# Minibinder variants against molybdopterin-binding protein

The target was molybdopterin-binding protein.

Target sequence: MKVSARNKLAGTVKEVRLGAVMAIVKVQVGDNIVEAAITKDSAEDLGLKAGDQVTAMIKSTSVMIMK

Starting binder: SSEEKEDNIIKNMSDKELRKKFEKAFEEIEKEFDISPEDEAQLKEAMESMFKAFKKGKAFKVLRDSEQMAEENPDNEVLKFMVKLAKKVIRLVQ

Folding the sequences together gives this model.
């Protein structure tokens, strides 16, 4: 099944914060941090830990530009 | 404690009754947010996880964890939605 996210940013998991339902995953992409809010179940199913090599996927319509 | 009492009430509700409250709350909160169809699917997955935790007697733990995560990430709309959802379901049970 294809994901319709056009921005795919390779990075390293810097932090996984597990809540009761949600998880916050911070991914180091170059000099930047990309933050993802996913379910706790998804984070656990992926076995996410600090140091993991991952791809942050972002829909183009969710990217905003500030000059 | 009063929260333990409410957790037990929620835990002991029928699945059908509790799902009804979750669906009502989700619909009402959804009106406050501009949600795409894909974001809605993700939020419904999160709602299912919250429902399961509530059925395990952990509604107030979920509320407190959600509040903490939203405070730590004040610009995150998904976390704000989840706090509102937990609060609203708890109120609908009362």
């Amino acid at each position: 099944m294809k994901v319709s996210a056009r921005n795919k940013l390779a990075g390293t998991v810097k932090e996984v914060r597990l809540g009761a339902v949600m998880a916050i995953v911070k991914v180091q992409v170059g000099d930047n941090i990309v933050e993802a809010a996913i379910t706790k179940d998804s984070a656990e199913d992926l076995g996410l830990k600090a140091g993991d090599q991952v791809t942050a996927m972002i829909k183009s319509t969710s990217v905003m530009i500030m000059k | 404690s009063s929260e333990e009492k409410e957790d037990n009430i929620i835990k002991n509700m029928s699945d059908k009754e509790l799902r009804k409250k979750f669906e009502k709350a989700f619909e009402e909160i959804e009106k406050e947010f501009d949600i795409s169809p894909e974001d809605e699917a993700q939020l419904k997955e999160a709602m299912e996880s919250m429902f399961k935790a509530f059925k395990k007697g952990k509604a107030f733990k979920v509320l407190r964890d959600s509040e903490q995560m939203a405070e730590e990430n004040p610009d995150n709309e998904v976390l704000k939605f989840m706090v509102k959802l937990a609060k609203k379901v708890i109120r609908l049970v009362q």

All structures and mutation effects described here were predicted by computation, not measured in the lab.

## 1. Asparagine 73 to tyrosine

Mutating binder asparagine 73 to tyrosine gave a predicted gain. This loop residue already lay against target Ile24, and the ring kept that contact while reaching target Glu35. The broader side chain probably covered more of the target's strands. This candidate became the running best.

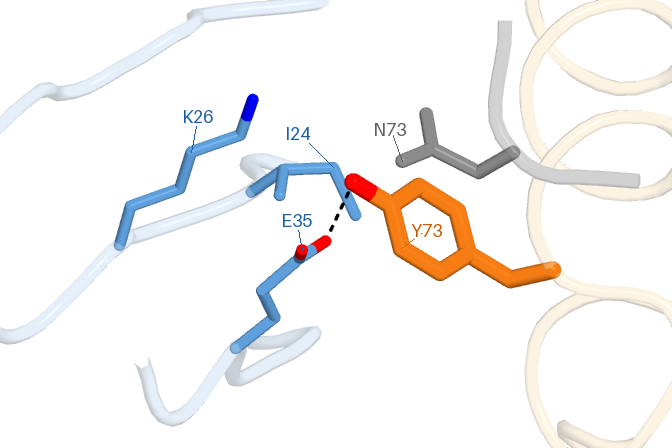
Asparagine 73 to tyrosine near target Ile24, Lys26 and Glu35, with the old side chain gray, the new one orange and target residues blue. In every panel, a dashed line is a polar contact in that particular model; some don't hold up in repeat predictions, and the text doesn't count them.

## 2. Glutamine 42 to asparagine

Shortening glutamine 42 to asparagine, in binder helix 3, made no appreciable difference and was not kept. Gln42 had hydrogen-bonded to the backbone of target Ala37, whereas asparagine found no consistent partner. That bond apparently contributed little.

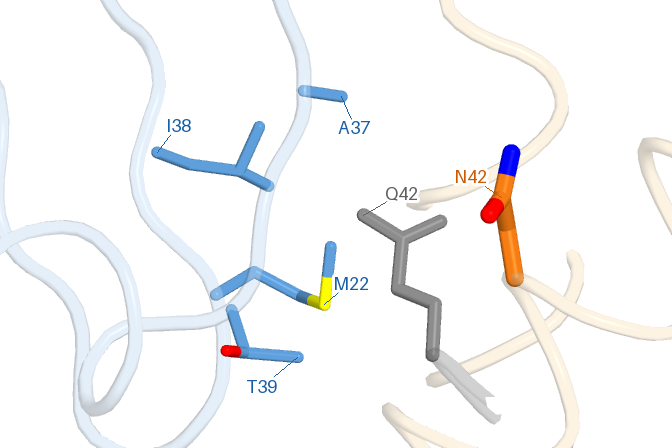
Glutamine 42 to asparagine beside target Met22, Ala37, Ile38 and Thr39.

## 3. Aspartate 65 to tyrosine

With aspartate 65 changed to tyrosine in binder helix 4, the modelled interface deteriorated, and aspartate stayed. Both side chains rested against target Ala20, so the contacts did not explain the loss. A bulky ring may have suited this target loop less than a short polar group.

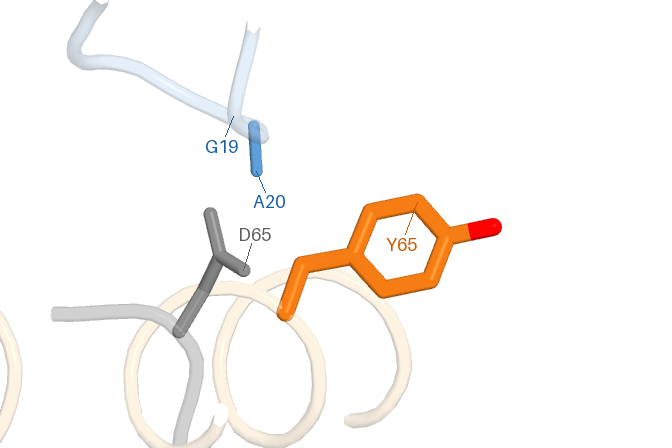
Aspartate 65 to tyrosine beside target Gly19 and Ala20.

## 4. Alanine 46 to tyrosine

Alanine 46 to tyrosine, in binder helix 3, came out level with the running best and was set aside. Alanine had only grazed the target, while tyrosine lay against target Met22 and Thr39 and hydrogen-bonded to the Ala37 backbone. Binder Tyr73 and Asn76 also gained hydrogen bonds, to target Glu15 and Glu35 respectively. However, binder Gln42 lost its bond to Ala37 and binder Glu45 lost its hold on Thr39, so the changes may have cancelled.

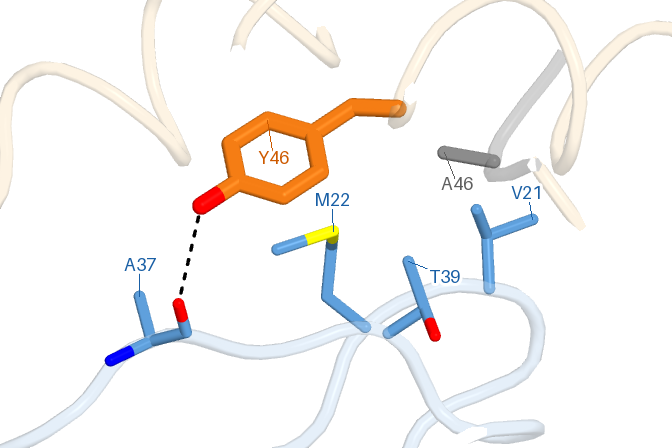
Alanine 46 to tyrosine among target Val21, Met22, Ala37 and Thr39.

## 5. Glutamate 45 to asparagine and leucine 79 to isoleucine

Combining glutamate 45 to asparagine with leucine 79 to isoleucine produced a predicted loss, and neither was kept. In binder helix 3, Glu45 had hydrogen-bonded to target Thr39 and Ser42. In helix 5, Leu79 had nestled against target Met22 and Ile24. Both replacements only skimmed the target, so shorter reach, altered branching or both could have been responsible.

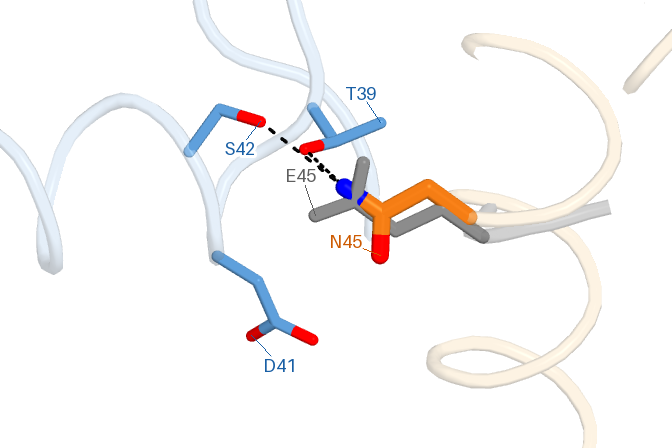
Glutamate 45 to asparagine near target Thr39, Asp41 and Ser42.

## 6. Tyrosine 73 to phenylalanine

Changing binder tyrosine 73 to phenylalanine left the prediction essentially unchanged. Phenylalanine still met target Ile24 and Glu35 and also touched Arg17, suggesting that the ring mattered more than the hydroxyl. The running best retained tyrosine.

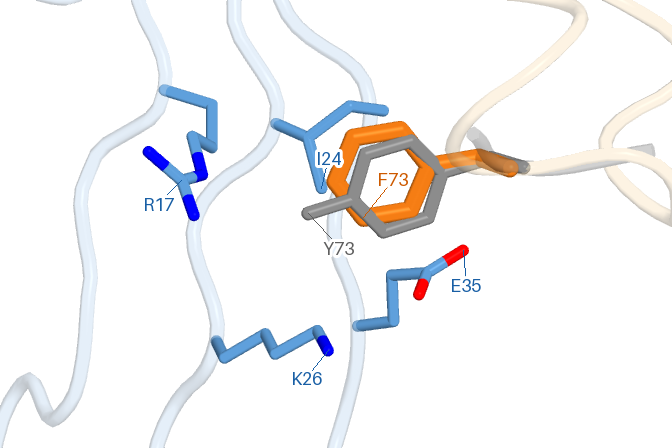
Tyrosine 73 to phenylalanine near target Arg17, Ile24, Lys26 and Glu35, with the old binder overlaid on the new pose.

## 7. Glutamate 45 to glutamine and valine 78 to leucine

Glutamate 45 to glutamine plus valine 78 to leucine was a neutral pair and was not carried forward. Binder Gln45 kept the hydrogen bond to target Thr39 and leaned against Asp41, though the bond to Ser42 disappeared. In binder helix 5, Leu78 only brushed target Met22, which valine had contacted more fully. Length and hydrogen bonding may have mattered more than charge at position 45, but the pairing left that uncertain.

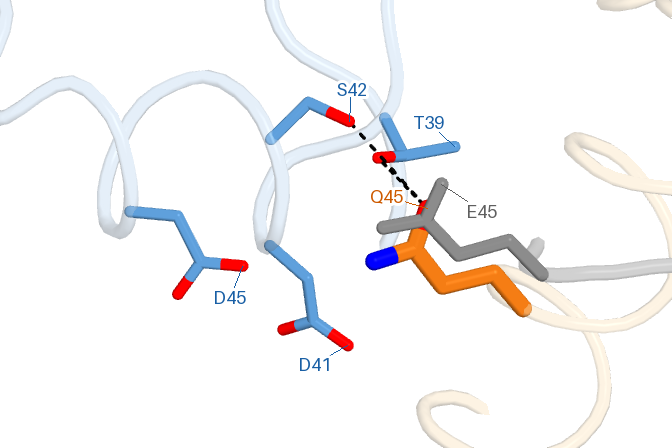
Glutamate 45 to glutamine near target Thr39, Asp41, Ser42 and Asp45.

## 8. Valine 62 to phenylalanine

A large predicted loss followed the mutation of valine 62 to phenylalanine in binder helix 4, and it was discarded. Valine had lightly touched target Ala20 and Val21. The ring may have crowded that loop, but the candidate could not be placed reliably on the target, so no new contacts could support this explanation.

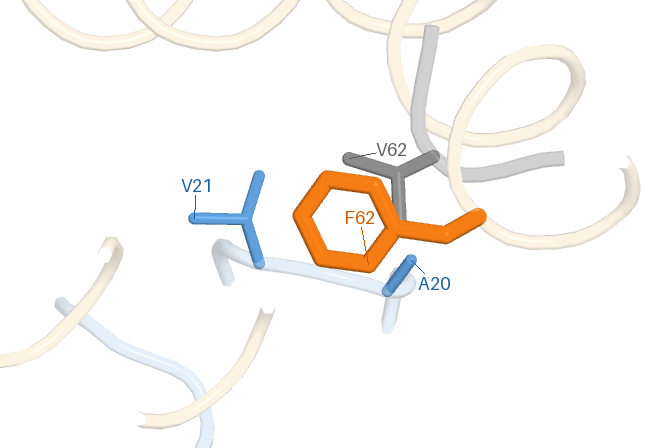
Valine 62 to phenylalanine beside target Ala20 and Val21.

## 9. Serine 49 to histidine

The modelled interface deteriorated when serine 49, in binder helix 3, became histidine. Histidine preserved the hydrogen bond to target Asp41 and added packing there, but binder Glu45 lost its bond to target Ser42. The larger residue perhaps disturbed its neighbour one helical turn away. Serine was retained.

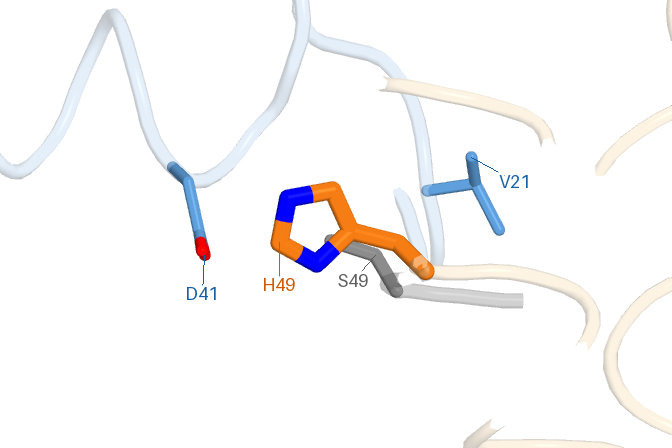
Serine 49 to histidine near target Val21 and Asp41.

## 10. Asparagine 76 to glutamine

Lengthening asparagine 76 to glutamine, in a binder loop, improved the modelled interface. Asparagine had scarcely reached target Ala37, whereas glutamine lay against target Ile24 and hydrogen-bonded to Glu35. The extra methylene probably brought the amide within range. Binder Gln42 also picked up contact with target Ile38, and binder Tyr73 with target Arg17. This became the running best.

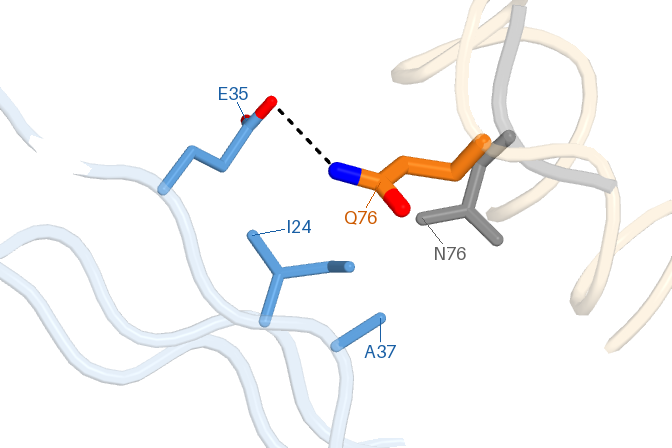
Asparagine 76 to glutamine near target Ile24, Glu35 and Ala37, with the old binder overlaid on the new pose.

## 11. Tyrosine 73 to methionine and leucine 79 to phenylalanine

Together, tyrosine 73 to methionine and leucine 79 to phenylalanine caused a large predicted loss and were dropped. Binder Met73 held target Ile24 but not Arg17, while binder Phe79 added target Ala37 to leucine's contacts. Despite some new packing elsewhere, binder Met69 lost target Arg17 and Ala23, and binder Gln42 lost target Ile38. The interface seemed to have shifted, though neither mutation could be blamed alone.

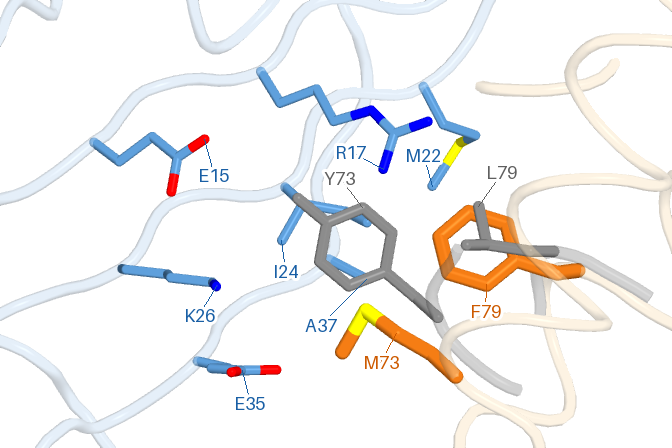
Tyrosine 73 to methionine and leucine 79 to phenylalanine near target Arg17, Met22, Ile24 and Ala37.

## 12. Glutamine 42 to methionine and alanine 53 to leucine

Glutamine 42 to methionine with alanine 53 to leucine, both in binder helix 3, brought a predicted gain. Met42 exchanged glutamine's contacts with target Ala37 and Ile38 for packing against Met22 and Thr39. Leu53 reached target Ala20, where alanine had made no lasting contact.

Meanwhile, binder Glu45 came close to the like-charged target Asp41, and binder Glu38 and Val62 lost packing against target Lys59 and Ala20 respectively. Added hydrophobic contact plausibly outweighed these costs, although each mutation's share was unknown. Both entered the running best.

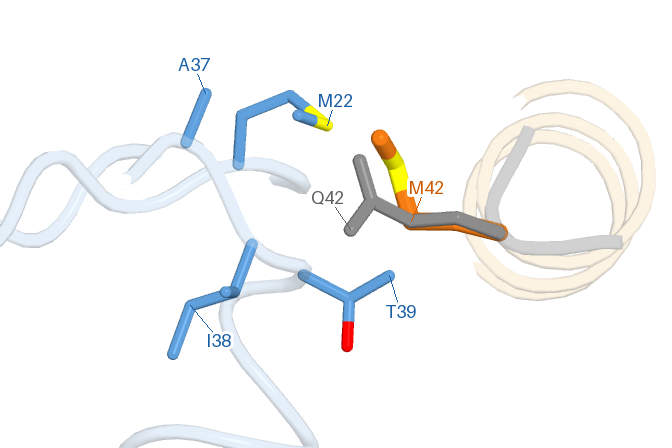
Glutamine 42 to methionine beside target Met22, Ala37, Ile38 and Thr39.

## 13. Alanine 46 to leucine and methionine 50 to isoleucine

With alanine 46 mutated to leucine and methionine 50 to isoleucine, the modelled interface deteriorated sharply. Binder Leu46 pressed against target Val21 and Met22, and Ile50 kept methionine's contact with Val21. More hydrophobic contacts appeared elsewhere, yet target Thr39 lost its packing with binder Met42 and its hydrogen bond to binder Glu45. The pair may have unseated helix 3, and neither was kept.

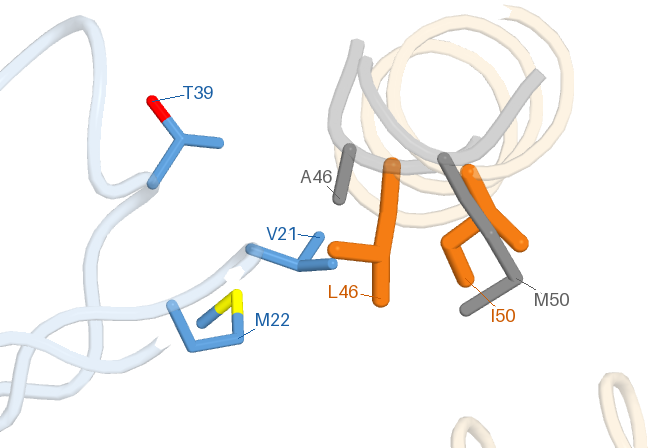
Alanine 46 to leucine and methionine 50 to isoleucine near target Val21, Met22 and Thr39.

## 14. Glutamine 76 to lysine

Binder glutamine 76 to lysine yielded neither a predicted gain nor a loss, so glutamine remained. A salt bridge replaced the hydrogen bond to target Glu35. Any benefit was possibly offset as binder Asp75 approached the same acidic residue and binder Tyr73 lost its contacts with target Glu15 and Arg17.

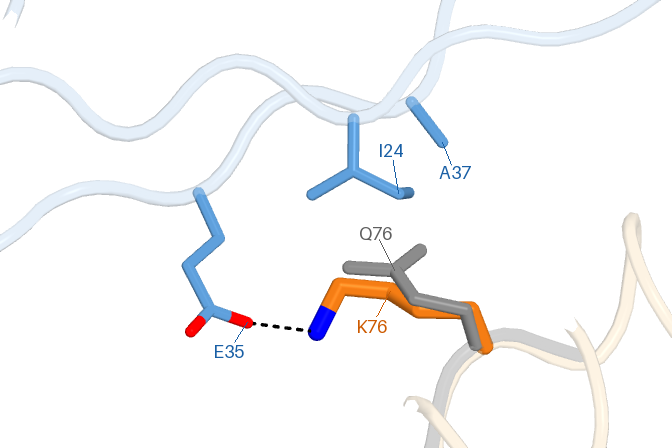
Glutamine 76 to lysine near target Ile24, Glu35 and Ala37.

## 15. Tyrosine 73 to arginine

Mutating binder tyrosine 73 to arginine resulted in a predicted loss, and tyrosine stayed. Arginine kept contact with target Ile24 and formed a salt bridge with Glu35, but gave up the Glu15 hydrogen bond and the Arg17 packing. It also put positive charge near target Lys26. This patch of mixed charges seemed to prefer a neutral aromatic ring.

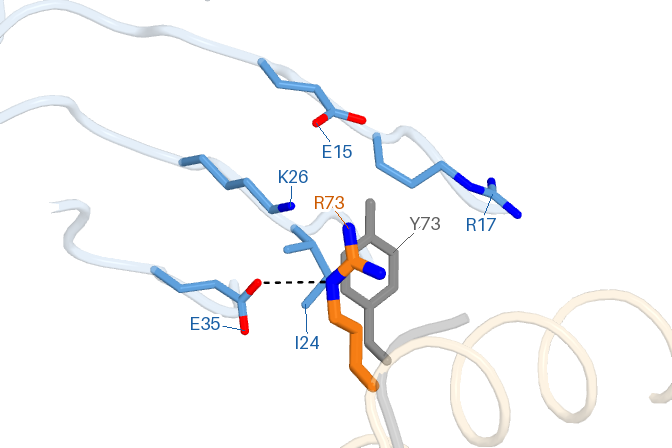
Tyrosine 73 to arginine among target Glu15, Arg17, Ile24, Lys26 and Glu35.

## 16. Alanine 46 to valine

Binder alanine 46 to valine led to a large predicted loss and was rejected. Valine sat more firmly against target Met22, and other binder residues gained contact with target Val21 and Met22. However, binder Met42 lost both Met22 and Thr39, and binder Glu45 lost its bond to Thr39. Size alone was an unlikely cause, since tyrosine had been tolerated before Met42 was introduced. A branched aliphatic side chain here may have competed with Met42 for space.

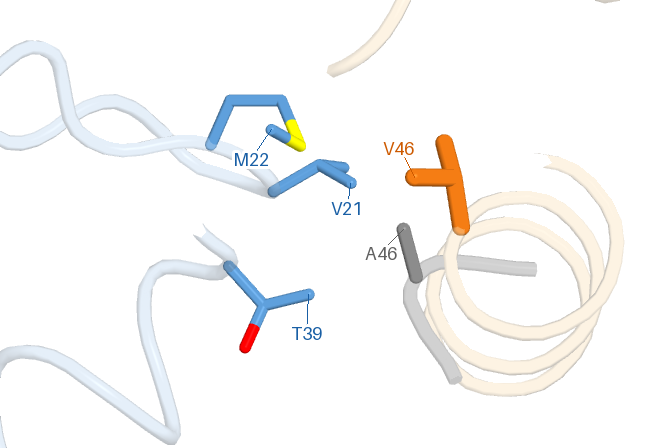
Alanine 46 to valine near target Val21, Met22 and Thr39.

## 17. Aspartate 65 to asparagine and serine 66 to threonine

The modelled interface held steady with aspartate 65 to asparagine and serine 66 to threonine, both in binder helix 4. Asn65 lost the salt bridge to target Arg17 but stayed against Gly19 and Ala20, still hydrogen-bonded to the Ala20 backbone. Thr66, like serine, hardly met target Val21. Fit against the loop appeared more important than charge. Neither mutation was adopted.

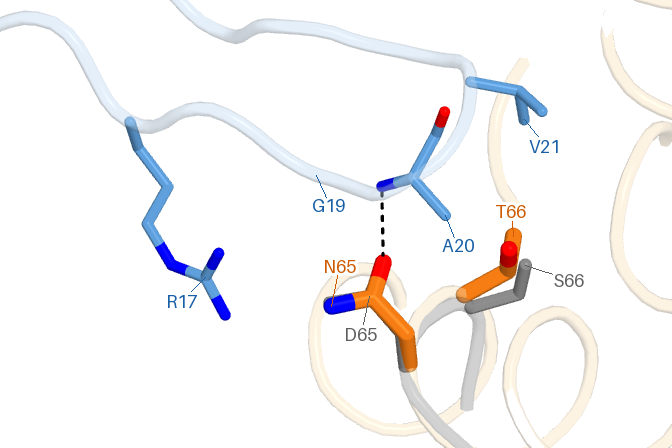
Aspartate 65 to asparagine and serine 66 to threonine near target Arg17, Gly19, Ala20 and Val21.

## The overall best and what the predictions favored

Candidate 12 was the overall best, with a large predicted gain over the start and a confidently modelled interface. It carried asparagine 73 to tyrosine, asparagine 76 to glutamine, glutamine 42 to methionine and alanine 53 to leucine.

Final binder: SSEEKEDNIIKNMSDKELRKKFEKAFEEIEKEFDISPEDEAMLKEAMESMFKLFKKGKAFKVLRDSEQMAEEYPDQEVLKFMVKLAKKVIRLVQ

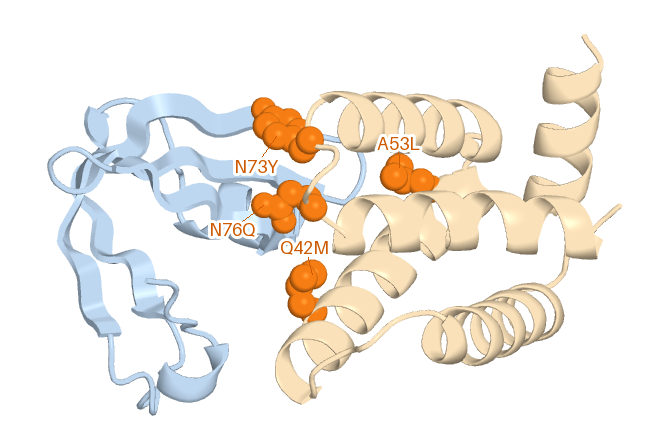
The whole final complex, with the target pale blue, the binder pale orange and side chains that differ from the start as orange spheres.

The predictions favored hydrophobic cover over target Ala20, Val21, Met22 and Ile24, supplied by binder Met42, Met50, Leu53, Met69, Leu79 and Met82. Beside this patch, they preferred an aromatic ring at binder position 73 and, at 76, a side chain long enough to bond with target Glu35, either glutamine or lysine.

Among the binder's polar positions, they favored glutamate or glutamine at 45 to reach target Thr39, serine at 49 facing target Asp41, and aspartate or asparagine at 65 for the target Ala20 backbone. Binder Glu38 and Glu72 formed salt bridges with target Lys59 and Arg17 respectively, but were never varied.

The predictions disfavored valine at binder position 46, histidine at 49, phenylalanine at 62, tyrosine at 65 and arginine at 73. Asn45 with Ile79, Met73 with Phe79, and Leu46 with Ile50 were disfavored as pairs. Added bulk tended not to help when it cost the existing contacts around target Thr39 and Ser42.